The starting design was a minibinder of 88 residues, modelled against a DUF1643 domain-containing protein from Bacillales.

Target sequence: MFDSSSELDCKYRYLLKCDWDISLPKVTFVMLNPSVADTNICDPTLSRCINYAKKWGYGGINAVNLFAYISTDPKQLKKKTDPVGKLNDKYIIEAVEDSKLVVFAWGTEYGKLNNRNRKVVALLKTYKPHCLKKTKDGDPSHPLYLSKDLTPISY

Starting binder sequence: MSEAERRGRERIAANPEAQRERMAREAAALFPNFEVYIFVDESPGRPPSLEAVIHPASPRATREEARELEEALAAGGVDWIIAPRAPR

All structures and effects on binding described here were computed, not measured, and may be mistaken.

The binder laid its strands across the target helix that runs from R118 to Y127. On the first strand, binder F39 rested against target R118, K119 and A122, while Y37 lay on A122 and K125 and hydrogen-bonded to the latter. Binder V53 also covered A122, and H55 hydrogen-bonded to its backbone. Acidic side chains met the target's lysines, with binder E35 pairing with K125, and D41 and E51 with K119.

At one edge, binder residues 40 to 43 formed hydrogen bonds with the target loop containing N114 and N115. At the other, binder I82 lay against target D89 and L123, P84 against I93 and L123, and R85 reached E97 and Y127. This design was the first baseline, the best so far, on which mutations were made and against which they were judged.

## Design 1: A18G

A18G left predicted binding about the same. Position 18, in the binder's second helix, had no steady contact with the target as either alanine or glycine. Glycine usually makes a helix less stable, but any such cost did not show here. The baseline kept A18.

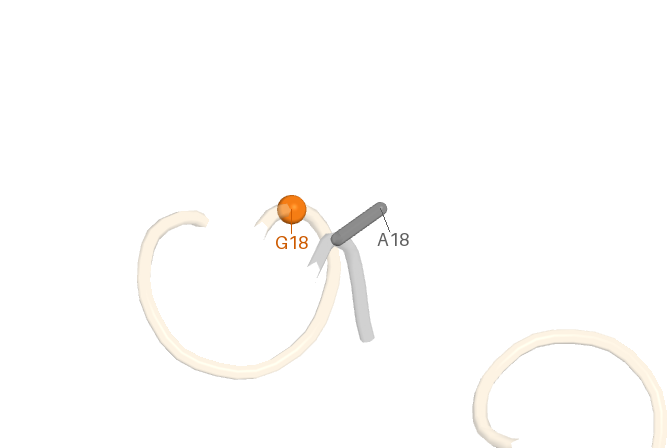
Binder mutation A18G, with the old side chain in gray and the new in orange; target residues, blue in the close-ups, are too distant to be drawn here. Only one of the repeated predictions is pictured each time, with dashes for its possible hydrogen bonds; some don't hold up in repeat predictions, and the text doesn't count them.

## Design 2: R85P

With R85P, the modelled interaction was essentially unchanged. In the loop after the binder's third strand, arginine had formed a salt bridge with target E97 and both hydrogen-bonded to and leaned on Y127. Proline gave these up and settled against target I93. The new nonpolar contact may have offset the loss, or the polar contacts may have been worth little, as is common where water competes for them. R85 stayed.

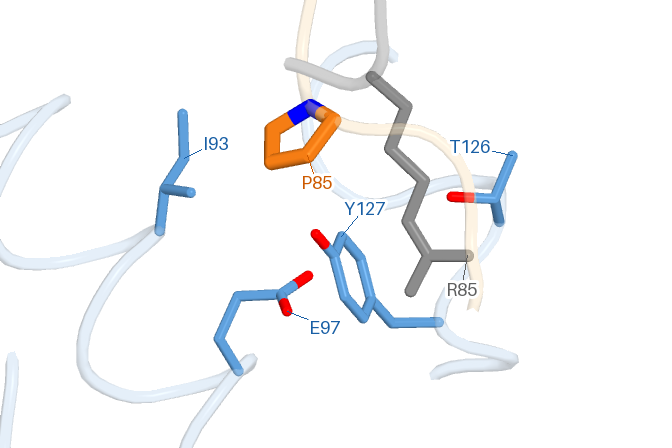
Binder mutation R85P with target I93, E97, T126 and Y127.

## Design 3: E42R/V53I/H55E

E42R/V53I/H55E was predicted to impair binding severely. In the baseline, the backbone of binder E42 hydrogen-bonded to target N114, V53 covered A122, and H55 bonded to the A122 backbone while lying against K125. The variant could not be placed reliably on the target, so its contacts were unknown.

Glutamate at 55 would normally have no side-chain hydrogen to donate to a backbone carbonyl, isoleucine might have crowded A122, and arginine added positive charge near a basic surface. Any of these could have contributed, and none was kept.

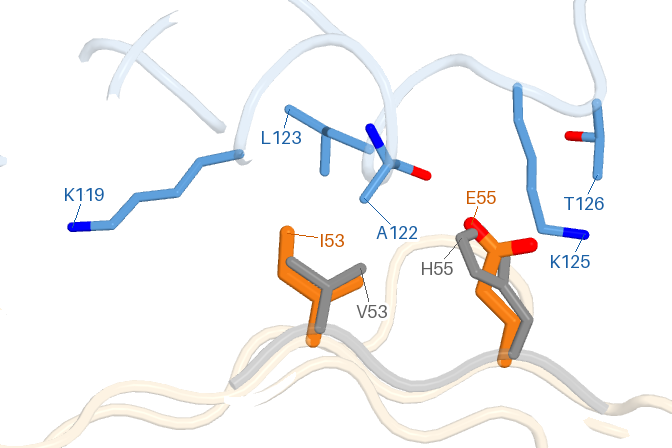
Binder mutations H55E and V53I with target K119, A122, L123, K125 and T126.

## Design 4: V40P/A74T

The modelled interaction became much stronger with V40P/A74T. Proline at 40, on the first strand, preserved valine's backbone hydrogen bond to target N115. Position 74, in the third helix, made no steady target contact before or after.

The differences appeared elsewhere. Binder V53 gained contact with target L123, and I81 came to rest on D89 and L123. Meanwhile binder I82 left L123, Y37 stopped lying against K125, and R85 lost its salt bridge with E97. Proline restricts the backbone and may have favored a better seating over L123, although its effect could not be separated from that of A74T. This design became the baseline.

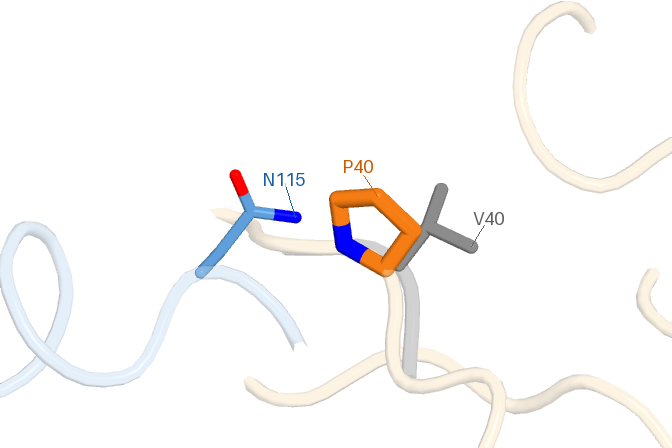
Binder mutation V40P beside target N115.

## Design 5: H55N

H55N was predicted to improve binding. On the binder's second strand, asparagine made the same hydrogen bond to the backbone of target A122 that histidine had made. Its amide can donate a hydrogen just as the histidine ring can, and the smaller group may have fitted more easily, but the contacts alone did not explain the gain. N55 joined P40 and T74 in the baseline.

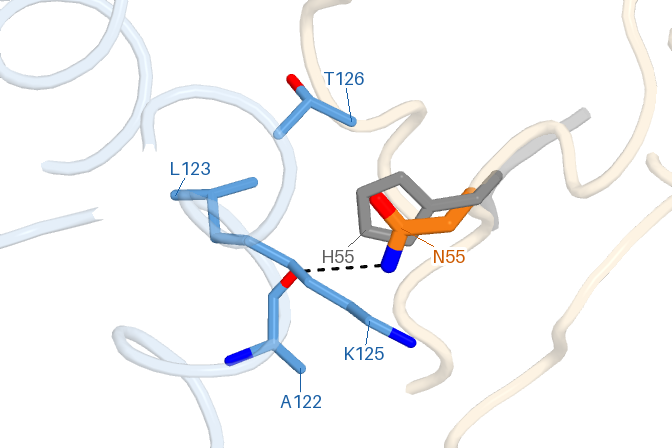
Binder mutation H55N with target A122, L123, K125 and T126.

## Design 6: F39W/P84L/A86V

Predicted binding fell sharply with F39W/P84L/A86V. Binder F39 had been nestled among target N115, R118, K119 and A122. P84 had covered I93, L123 and Y127, A86 had lain on T126 and Y127, and both had backbone hydrogen bonds to T126.

No dependable binding arrangement emerged for the variant. Every replacement was larger than the original, so crowding was a plausible cause, as was the loss of proline's rigidity in the loop. The baseline was retained.

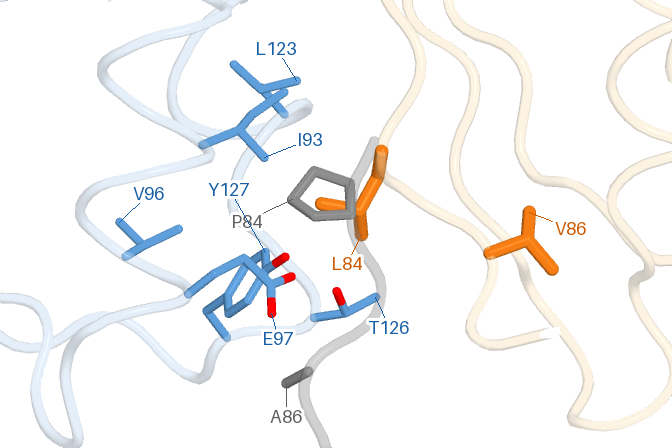
Binder mutations P84L and A86V with target I93, V96, E97, L123, T126 and Y127.

## Design 7: N33D

N33D made the modelled interaction weaker. Neither residue at this binder loop position touched the target steadily, yet the salt bridge between binder D41 and target K119 disappeared. The added charge may have altered the loop leading into the first strand, though the contacts showed no direct link. The mutation was dropped.

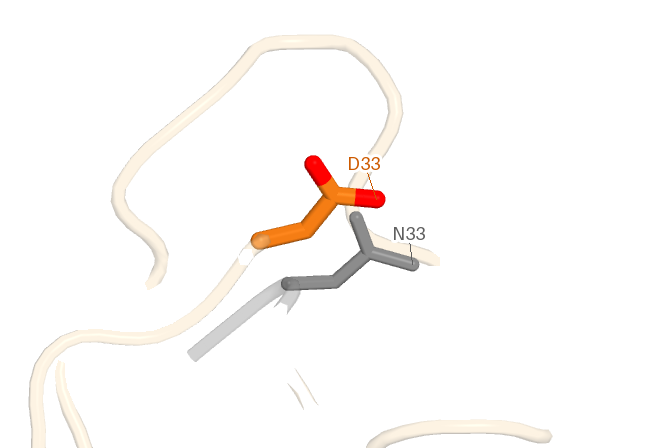
Binder mutation N33D, with no target residue near enough to be drawn.

## Design 8: E35L/D41N/A86L

E35L/D41N/A86L greatly weakened the modelled interaction. Leucine at 35 lost glutamate's salt bridge with target K125. At 41, aspartate had hydrogen-bonded to target N114 and paired with K119, whereas asparagine offered only a neutral hydrogen bond to K119. Leucine at 86 lost alanine's hold on T126 and Y127.

Binder S43 also lost its hydrogen bond to the backbone of target T81, and P84 came away from I93 and L123. Reduced attraction to the lysines and a displaced loop could both have mattered. None of these mutations was carried forward.

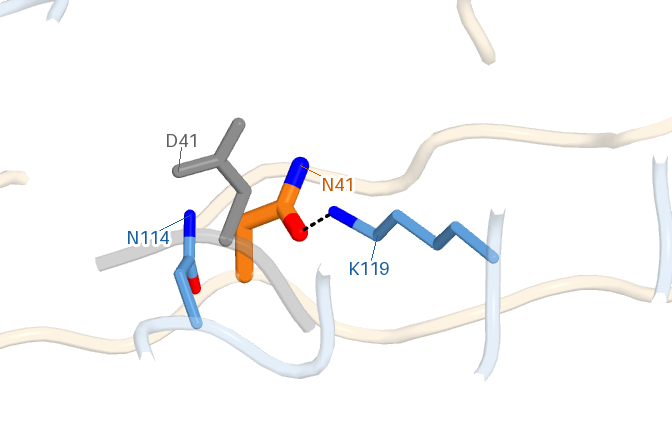
Binder mutation D41N with target N114 and K119.

## Design 9: F39H/A83V/P84V

For F39H/A83V/P84V, the prediction was a large loss of binding. Binder F39 had lain over the start of the target's R118 to Y127 helix, while A83 and P84 had both touched L123. The variant's position on the target was too uncertain to read contacts from. Histidine is more polar than phenylalanine, and the branched valines may have distorted a closely fitted loop, but these possibilities were not separated. The baseline stood.

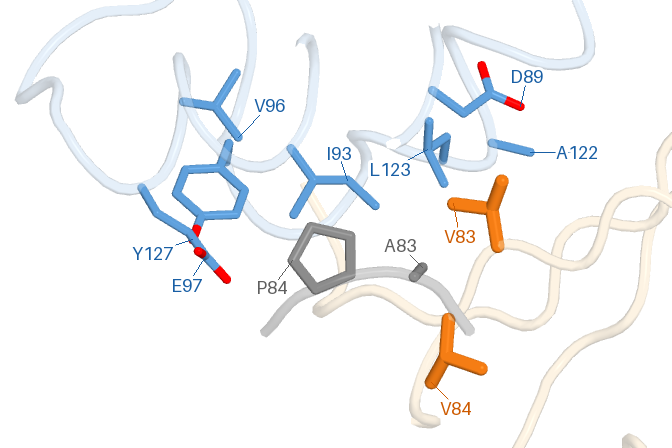
Binder mutations P84V and A83V, laid onto the earlier design's pose, with target residues including I93, L123 and Y127.

## Design 10: F39Q/P40N

F39Q/P40N was also predicted to impair binding heavily. The binder's F39 ring had provided a broad nonpolar surface for target A122 and the hydrocarbon portions of R118 and K119, while P40 only grazed N114, N115 and K119. The variant found no convincing placement. Losing the ring, freeing the backbone or both might have been responsible, and the pair was discarded.

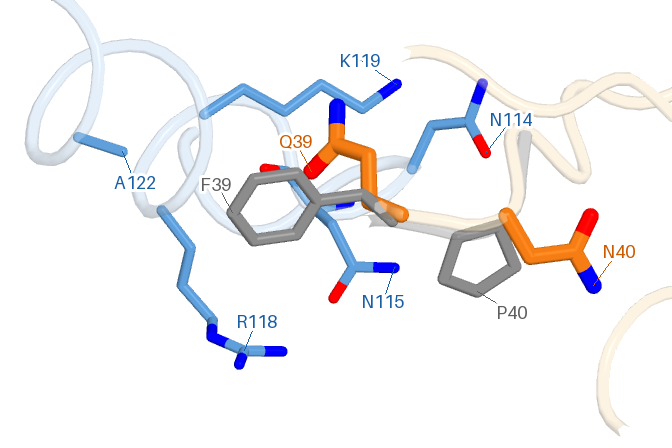
Binder mutations F39Q and P40N, laid onto the earlier design's pose, with target N114, N115, R118, K119 and A122.

## Design 11: S43T/I82E/R85H

With S43T/I82E/R85H, the modelled interaction became far weaker. Binder S43 had hydrogen-bonded to the backbone of target T81, but threonine merely rested against that residue. I82 had brushed target I93 and L123, and glutamate brushed only I93. Histidine at 85 gained a backbone hydrogen bond to Y127, which arginine had scarcely touched.

Elsewhere, binder D41 lost its salt bridge with K119, R46 left T81, and P84 lost its backbone bond to T126. The new charge beside a nonpolar patch may have contributed to this wider loosening. The baseline did not change.

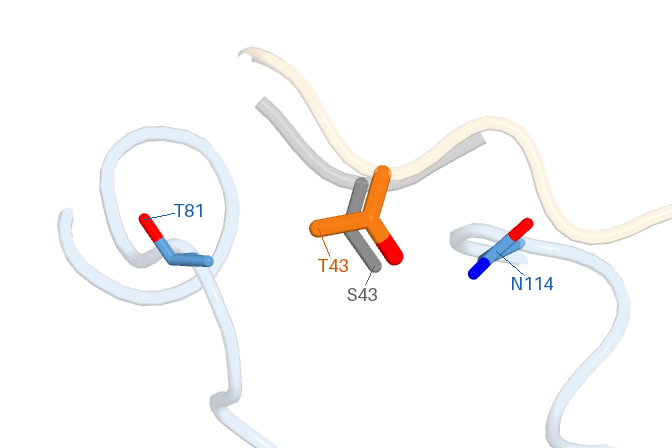
Binder mutation S43T with target T81 and N114.

## Design 12: E35I/Y37A

A steep drop in predicted binding followed E35I/Y37A. Binder E35 had formed a salt bridge with target K125, and Y37 had hydrogen-bonded to the same lysine while covering A122. The variant could not be docked with confidence. Removing both polar partners of K125 together was a possible explanation, without showing that either was needed individually. Neither mutation was adopted.

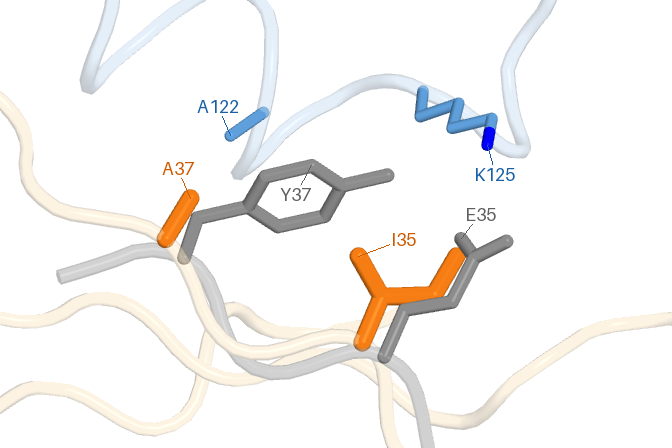
Binder mutations Y37A and E35I, laid onto the earlier design's pose, with target A122 and K125.

## Design 13: R85P

R85P, now made on the baseline carrying V40P/A74T/H55N, was predicted to impair binding. Arginine and proline alike only skimmed target T126 and Y127, and proline did not reach I93 as it had in design 2. Binder F39 lost contact with A122, D41 its salt bridge with K119, and P84 its contact with L123.

A backbone constraint tolerated in the original seating apparently suited this one less well, illustrating how a mutation's effect can depend on its background. R85 was kept.

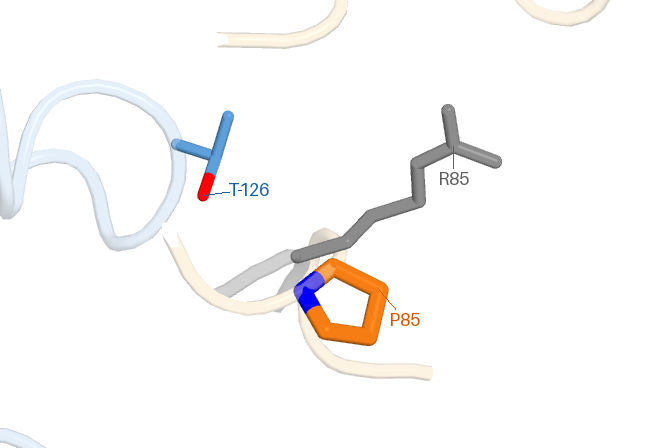
Binder mutation R85P beside target T126.

## Design 14: F39Y/P40N

The modelled interaction was much weaker with F39Y/P40N. No trustworthy pose remained to compare with the fit of binder F39 against target N115, R118, K119 and A122. Tyrosine preserves the aromatic ring, so the ring alone was not sufficient. Its hydroxyl may have fitted poorly, or P40N, shared with design 10, may have caused both losses. The baseline kept F39 and P40.

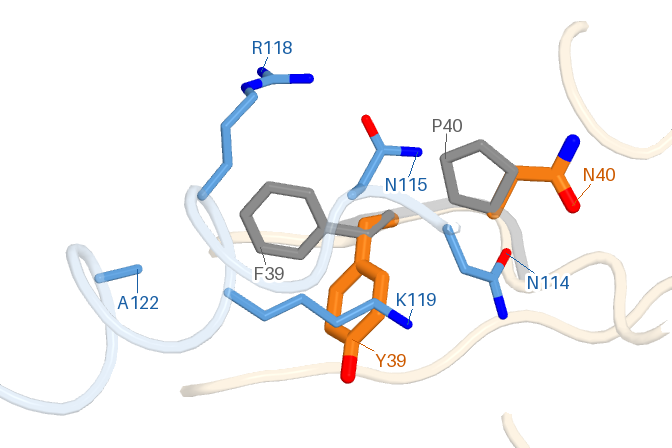
Binder mutations F39Y and P40N, laid onto the earlier design's pose, with target N114, N115, R118, K119 and A122.

## Design 15: A86S

A86S weakened the modelled interaction. Serine in this binder loop retained alanine's backbone hydrogen bond and contact with target T126, but no longer lay against Y127. Nearby, binder P84 lost contact with L123. A plain methyl group probably suited the tyrosine ring better than a polar hydroxyl did, and A86 remained.

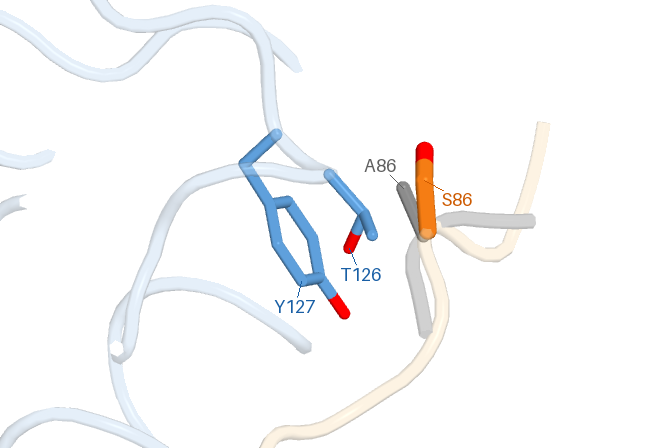
Binder mutation A86S with target T126 and Y127.

## Design 16: Q19W/Y37S/E68R

Q19W/Y37S/E68R was predicted to improve binding. Binder positions 19 and 68, in the second and third helices, had no steady target contact before or after. Serine at 37 gave up tyrosine's hydrogen bond to target K125 and only grazed A122, while R85 gained a backbone hydrogen bond to Y127.

The contacts did not clearly account for the improvement, and no single mutation could be credited. Tyrosine at 37 was evidently dispensable in this setting, which cast more suspicion on E35I in design 12. All three mutations were kept.

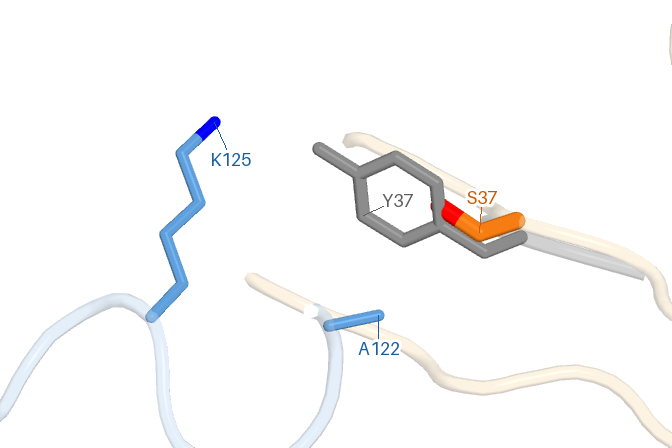
Binder mutation Y37S with target A122 and K125.

## What the predictions favor

Design 16 was the best overall, carrying Q19W/Y37S/V40P/H55N/E68R/A74T. Its interface was modelled with confidence, and its predicted binding was far stronger than that of the starting design.

Final binder sequence: MSEAERRGRERIAANPEAWRERMAREAAALFPNFEVSIFPDESPGRPPSLEAVINPASPRATREEARRLEEALTAGGVDWIIAPRAPR

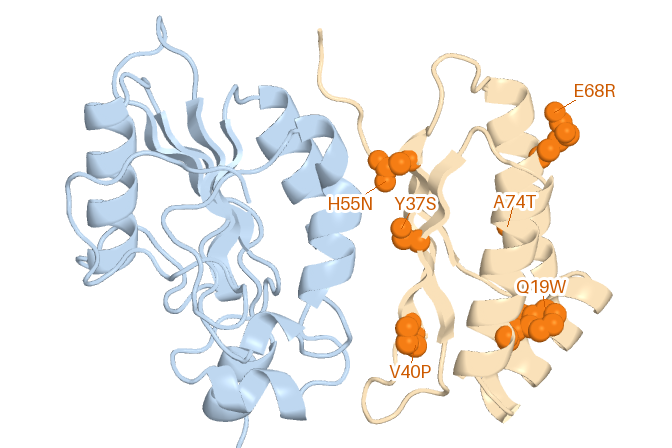
The final complex, with the target in pale blue, the binder in pale orange and side chains that differ from the start as orange spheres.

The predictions favored close nonpolar cover of target K119, A122 and L123, supplied by binder F39, V53, I81 and A83. Every design replacing F39 fared much worse, though always alongside other mutations. Proline at 40 was favored with the same caveat. The clearest single gain came from asparagine at 55, a compact hydrogen-bond partner for the A122 backbone.

Around that center, the models favored acidic partners for the target's lysines, with binder E35 meeting K125 and E51 meeting K119. Binder D41 and the small, polar S43 ended up hydrogen-bonded to target N114. Toward target I93, T126 and Y127, the preferred loop kept a rigid P84 and a small, nonpolar A86, with backbone hydrogen bonds from positions 84 to 86. Neither a large residue at 37 nor a salt bridge to target E97 was required.

The changes to avoid, on these predictions, were serine at 86, aspartate at 33 and, in the improved background, proline at 85. Evidence from combined mutations also argued against removing the acid at 35 or placing bulkier side chains at 83, 84 and 86.